Client: The site on this MucBP domain-containing protein from Streptococcus suis mixes acidic loops with largely polar strands. How does a nanobody grip groups that water already serves well?
Target: AHAPENGVVKEGEQTITYEYKEKVETPVVKTGSVVARYVIEGTEDEIADDKSVKPTDTPVDEPYGDTPPATITKDGKTYELVRTRTNEGDAPSNGTVVEGEQTITYEYKEKVETPV
Starting nanobody: DVQLVESGGGLVQAGGSLRVSCAASGRTSSINGMGWFRQAPGKEREFVAAITWRGGNTYYADSVKGRFTISRDSAKNTVYLQMNSLKPEDTAVYYCAANRRSYYDVLTNPEKYDYWGQGTQVTVSS

Backbone model:
């Protein structure tokens, strides 16, 4: 069997351990997440589960982009995309990750079938 | 709108544990971040912990890291703060707060929160 490739210098004799204080590692990488949600226009009523656009361990400054579905079906109803909301607290569908969480809000309107 | 109600405060010996809760009601789907703050007598209200509502990112003040854990139960619209290894300097009124924003600079700044609970007293005896 081949000996381990530890390039060794033959100092296996150093059984003397120098005692060092353990270094405290501080996190240096900031992270954030981006989540998309789907609501009825003008409301906070959600019509689909959230989508993870960027997970919680995504480094800050990583670019993100998302394209929402043109339609969503819920409880037998069809909803059509109206807009990406731009209110306070809403994130754009494209941007860069910041520390914390950004929530993209897509607004949908029910497709109404007209009776005859 | 949104109402926040804290519970679970009380008296505990140093080294002990408490769990405080914050139940949210009303238009809770507009909440994107929640946090805990505390205020001791004669001091300003300070950040303790925060959680992003949808992704579950957590943030802690340095003074509580490793001892406190924030979590949420989405089915109950409730946020918890598990406080372990409590010290007398943790004695304060603990406030729950909620925000439509979840950026880090917003979550850690009490002036940026839209909704506040009434507070619950935590007292740690030496």
């Amino acid at each position: 069997a081949h000996a381990p490739e530890n390039g060794v210098v033959k100092e296996g004799e150093q059984t003397i351990t120098y005692e060092y204080k353990e270094k405290v590692e501080t996190p240096v990488v900031k992270t954030g997440s981006v989540v998309a949600r789907y609501v009825i226009e003008g409301t906070e009523d959600e019509i689909a589960d959230d989508k993870s656009v960027k997970p919680t361990d995504t480094p800050v400054d990583e670019p993100y982009g998302d394209t929402p579905p043109a339609t969503i079906t819920k409880d037998g109803k069809t909803y059509e995309l109206v807009r990406t909301r731009t209110n306070e607290g809403d994130a754009p569908s494209n941007g860069t990750v910041v520390e914390g969480e950004q929530t993209i809000t897509y607004e949908y309107k029910e497709k109404v079938e007209t009776p005859v | 709108d949104v109402q926040l109600v804290e519970s679970g405060g009380g008296l505990v010996q140093a080294g002990g544990s408490l769990r405080v809760s914050c139940a949210a009601s009303g238009r809770t789907s507009s909440i994107n971040g929640m946090g805990w703050f505390r205020q001791a007598p004669g001091k300003e209200r300070e950040f303790v912990a925060a959680i992003t509502w949808r992704g579950g990112n957590t943030y802690y003040a340095d003074s509580v890291k490793g001892r406190f854990t924030i979590s949420r139960d989405s089915a109950k619209n409730t946020v918890y703060l598990q406080m372990n290894s409590l010290k007398p300097e943790d004695t304060a009124v603990y406030y729950c707060a909620a925000n439509r924003r979840s950026y880090y600079d917003v979550l850690t700044n009490p002036e940026k929160y839209d909704y506040w609970g009434q507070g619950t007293q935590v007292t740690v005896s030496s």

Consultant: It must compensate for the water it displaces. All structures and binding effects here are computed, and only experiments could confirm them.

Client: Take G55S in the binder's CDR2. The glycine backbone hydrogen-bonds to target E101.

Consultant: The variant ranks higher and becomes the current lead. Serine keeps that bond and adds side-chain hydrogen bonds to target S33 and E101, which probably explains the gain.

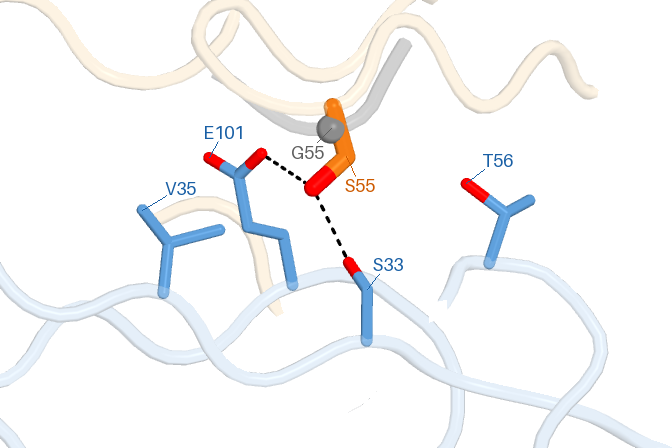
G55S beside target S33 and E101, with the old residue gray, the new orange and the target blue. These views use one predicted model apiece and draw its polar contacts as dashes; a bond that most other predictions lack is treated as absent in the text.

Client: What about S102V in CDR3? Serine pairs backbones with target E101, packs against it and bonds to it through its hydroxyl.

Consultant: It ranks lower. Only the backbone pairing survives, suggesting that the hydroxyl matters.

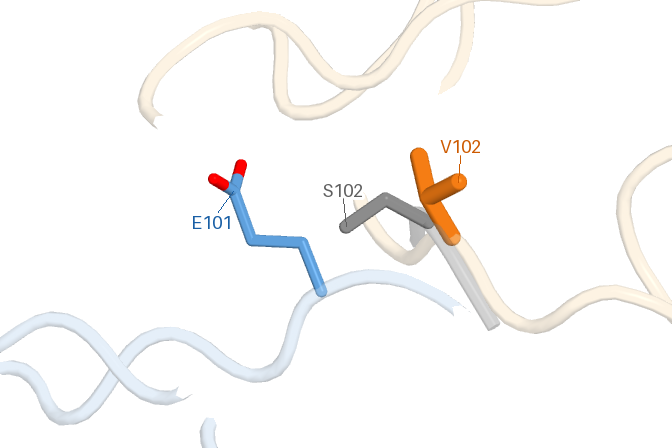
S102V beside target E101.

Client: And Y104K in CDR3? Tyrosine rests against target E99, and their backbones pair.

Consultant: The ranking is about level, so tyrosine stays. Lysine preserves those contacts and adds a salt bridge to E99, perhaps offset by the cost of shedding water.

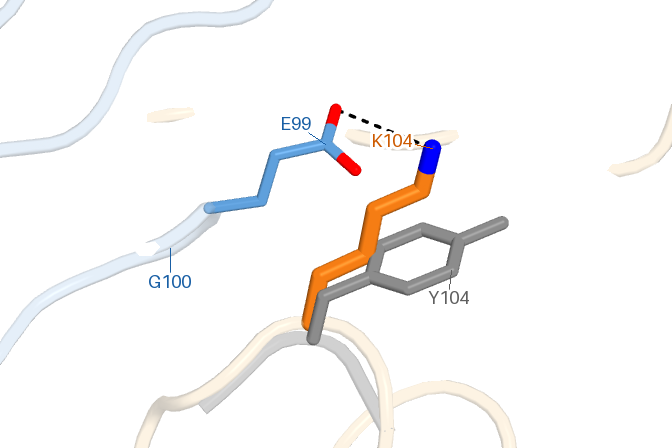
Y104K with target E99 and G100, the old binder overlaid on the new pose.

Client: S102N replaces the hydroxyl that bonds to target E101 with an amide.

Consultant: That is expected to hurt. Asparagine retains most E101 contacts, but its side chain misses the target backbone, possibly because it is too long.

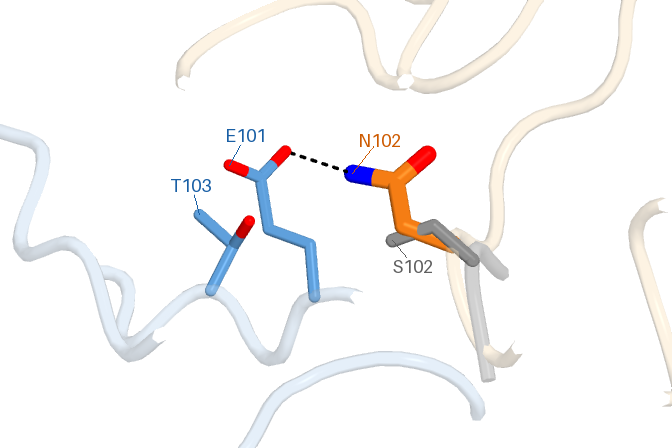
S102N near target E101 and T103.

Client: What of T52H in CDR2, where threonine lies against target G100 and E101?

Consultant: It ranks far lower, and no reliable bound arrangement emerges. The ring may be too bulky for this spot.

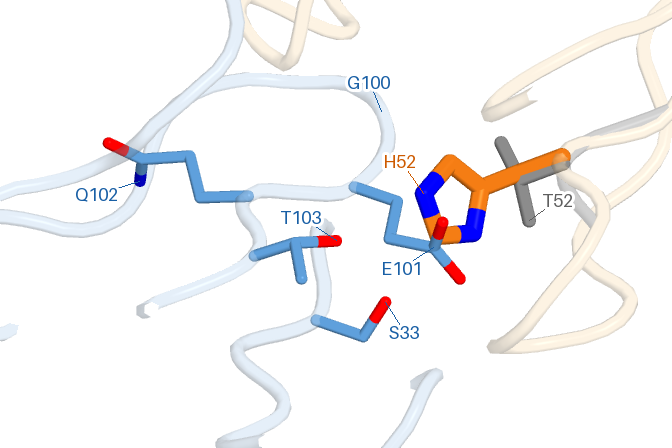
T52H overlaid on the earlier pose, near target G100 and E101.

Client: Y59F removes a CDR2 hydroxyl. Tyrosine touches target G100 and hydrogen-bonds to its backbone.

Consultant: It ranks about the same and is not kept. Phenylalanine loses the bond but contacts target E99 and G100, while binder R100 gains a salt bridge to target E88. These effects may cancel.

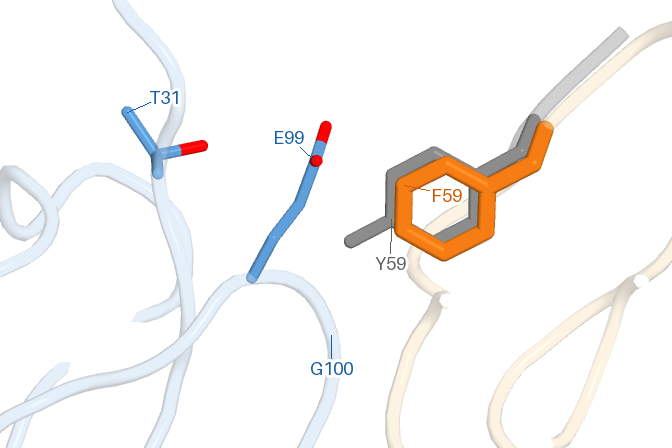
Y59F near target T31, E99 and G100.

Client: How about N32R in CDR1? Asparagine only grazes target G89, E101 and T103.

Consultant: The ranking hardly moves, so asparagine remains. Arginine bonds to the target's G89 backbone, touches T103 and forms a salt bridge with D90, but repulsion from target R37 may offset that.

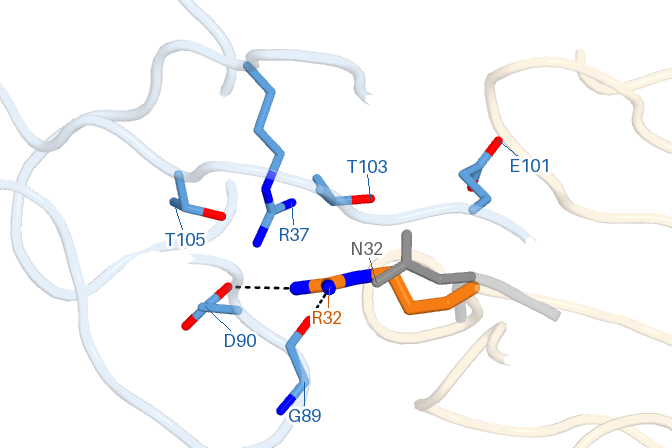
N32R among target R37, G89, D90 and T103.

Client: S102W puts a large ring where serine bonds to target E101.

Consultant: This variant ranks lower. Tryptophan pairs backbones with target G89 instead and lies along G89 to P92 and Q102. That apparently cannot replace the E101 bonds.

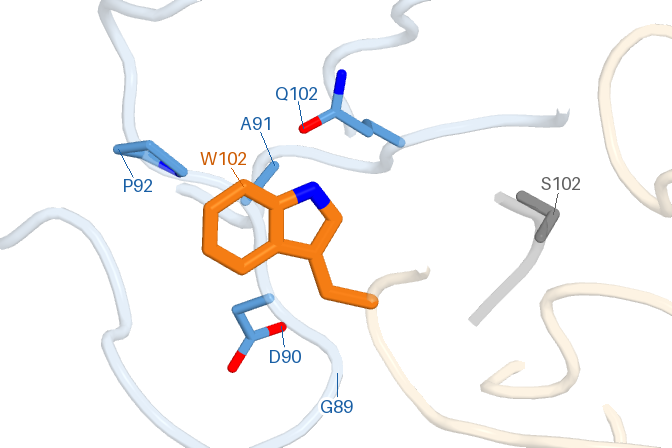
S102W with target G89 to P92 and Q102, the old binder overlaid on the new pose.

Client: And Y103S in CDR3? The ring leans on target V98 and Q102.

Consultant: It is expected to help, and joins G55S in the current lead. Serine gives up that packing and pairs backbones with target E101. A smaller residue may let the loop settle closer.

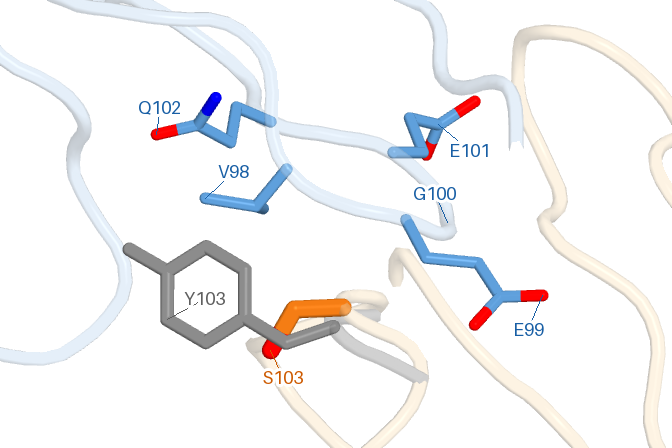
Y103S alongside target V98 to Q102.

Client: R54D reverses a CDR2 charge. Arginine forms salt bridges with target E46 and D50, touches V35 and the like-charged R37, and bonds to E101 through its backbone.

Consultant: It ranks far lower, with no dependable placement on the target. Aspartate probably repels the acids that arginine attracts.

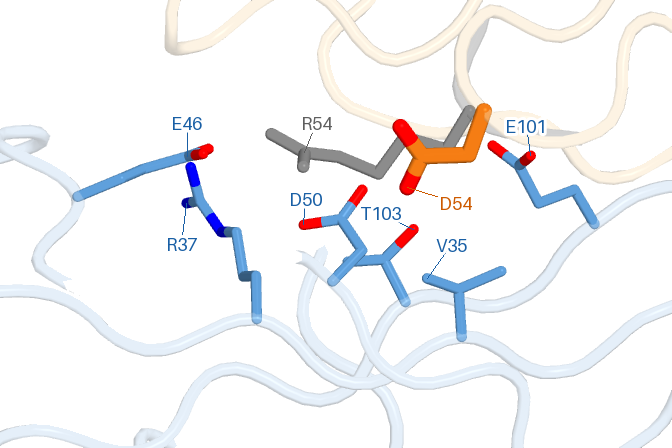
R54D overlaid on the earlier pose, near target V35, R37, E46 and D50.

Client: What about R100H in CDR3? Arginine merely brushes target G89.

Consultant: Expect it to hurt badly. Histidine makes only faint contact with target E88 and G89, so the contacts do not explain the drop.

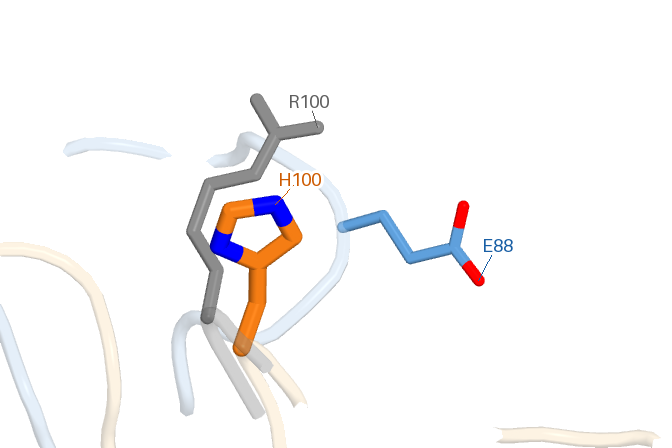
R100H near target E88.

Client: N57L alters a CDR2 asparagine that touches target T56 and bonds to the G100 backbone.

Consultant: It ranks higher and enters the current lead. Leucine loses the hydrogen bond but nestles against T56 and G100. A nonpolar side chain is probably cheaper to bury here.

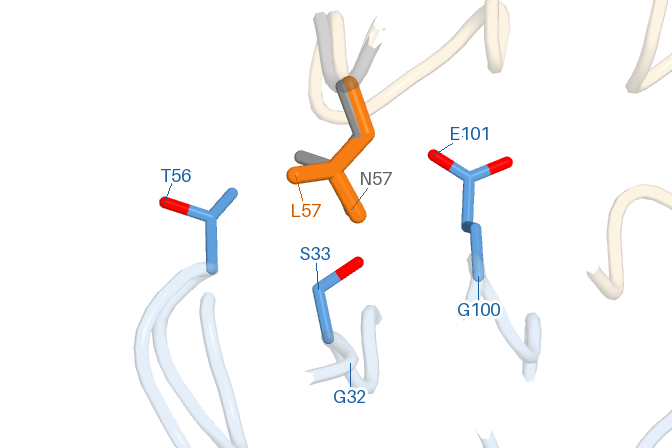
N57L beside target T56 and G100.

Client: And R100N? In the current lead, arginine just skims target E88 and G89.

Consultant: It ranks far lower. The binder shifts, asparagine bonds to the target's E44 backbone, and binder S103 loses its pairing with target E101. Since histidine also fares poorly, arginine's charge may matter near this acidic surface.

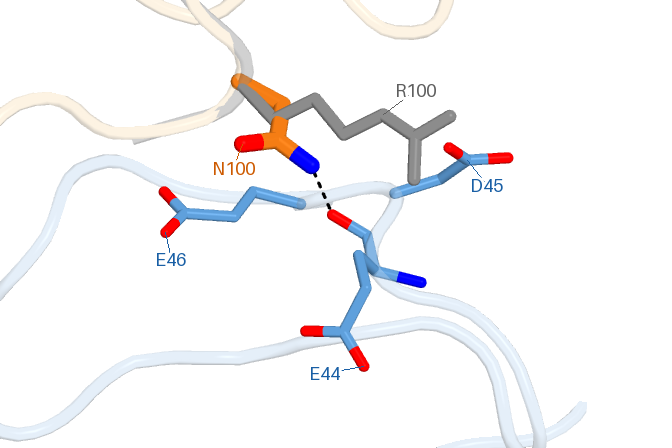
R100N with target E44 to E46, the old binder overlaid on the new pose.

Client: S102K brings a positive charge where serine bonds to target E101.

Consultant: This change is expected to hurt greatly. Lysine loses E101 and scarcely reaches target G89 and D90, while binder Y59 and S103 lose their bonds to the target backbone. As with the other replacements, serine's compact hydroxyl seems hard to imitate.

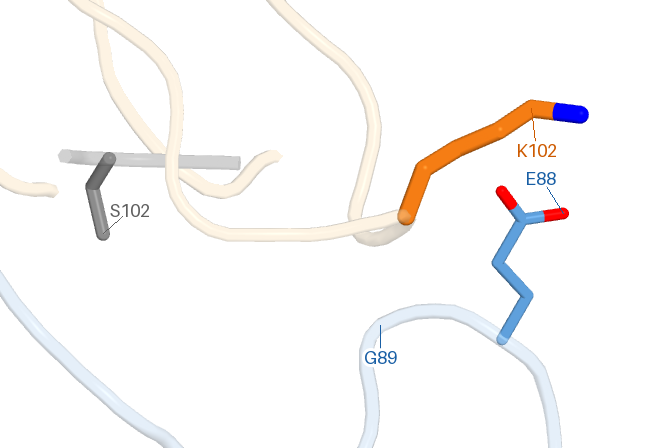
S102K with target E88 and G89, the old binder overlaid on the new pose.

Client: S55G restores glycine, removing the hydroxyl that bonds to target S33 and E101.

Consultant: The variant ranks far lower. Glycine keeps only its backbone bond to E101, and binder L57, S102 and S103 also lose contacts. Serine may therefore help seat both loops.

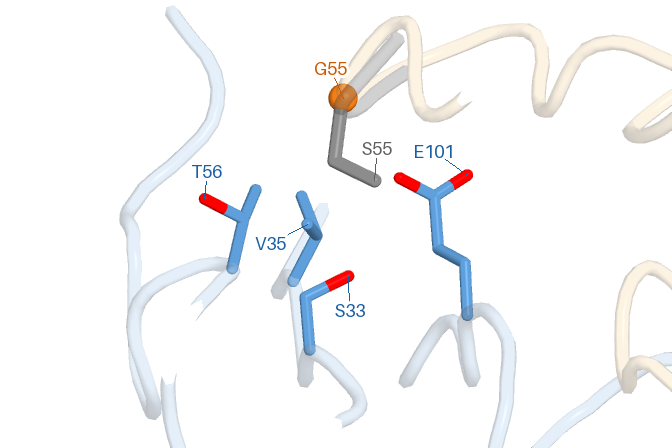
S55G beside target S33 and E101.

Client: What of Y104P, where tyrosine touches target E99 and pairs with its backbone?

Consultant: It ranks much lower. Proline still touches E99, but the pairing disappears, as does that of binder S102 with target E101. Since lysine is tolerated, proline's missing backbone NH and rigid ring are the likely causes.

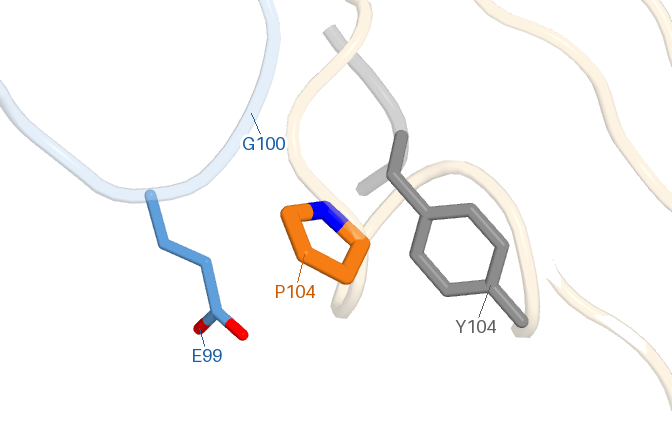
Y104P beside target E99 and G100.

Client: Which design is best overall?

Consultant: The one carrying G55S, N57L and Y103S. It ranks far higher than the start, with a confidently predicted interface.
Final design: DVQLVESGGGLVQAGGSLRVSCAASGRTSSINGMGWFRQAPGKEREFVAAITWRSGLTYYADSVKGRFTISRDSAKNTVYLQMNSLKPEDTAVYYCAANRRSSYDVLTNPEKYDYWGQGTQVTVSS

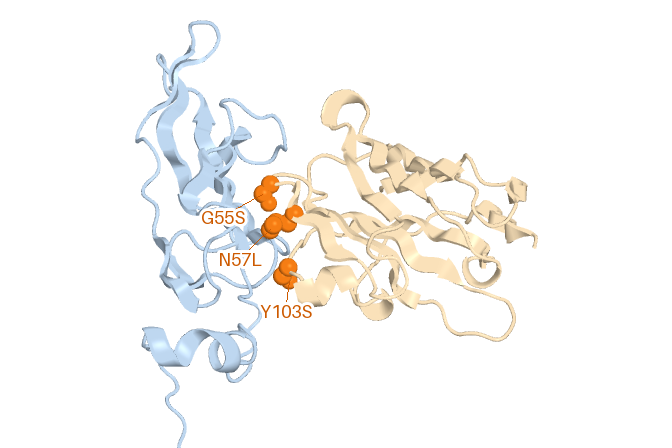
The final complex, with the target pale blue, the binder pale orange and the changed side chains as orange spheres.

Client: So what does this target want?

Consultant: The predictions favor CDR2 and CDR3 converging on target E99 to E101, with backbone pairing from binder positions 102 to 104. On the binder, they prefer small hydroxyl side chains at 55 and 102, compact residues at 52 and 103, and nonpolar leucine at 57. Arginine is favored at 54, facing target E46 and D50, and at 100, for less clear reasons.

They argue against bulk at 52 or 102, an acid at 54 and proline at 104. Added salt bridges from 32 or 104 bring no clear predicted gain.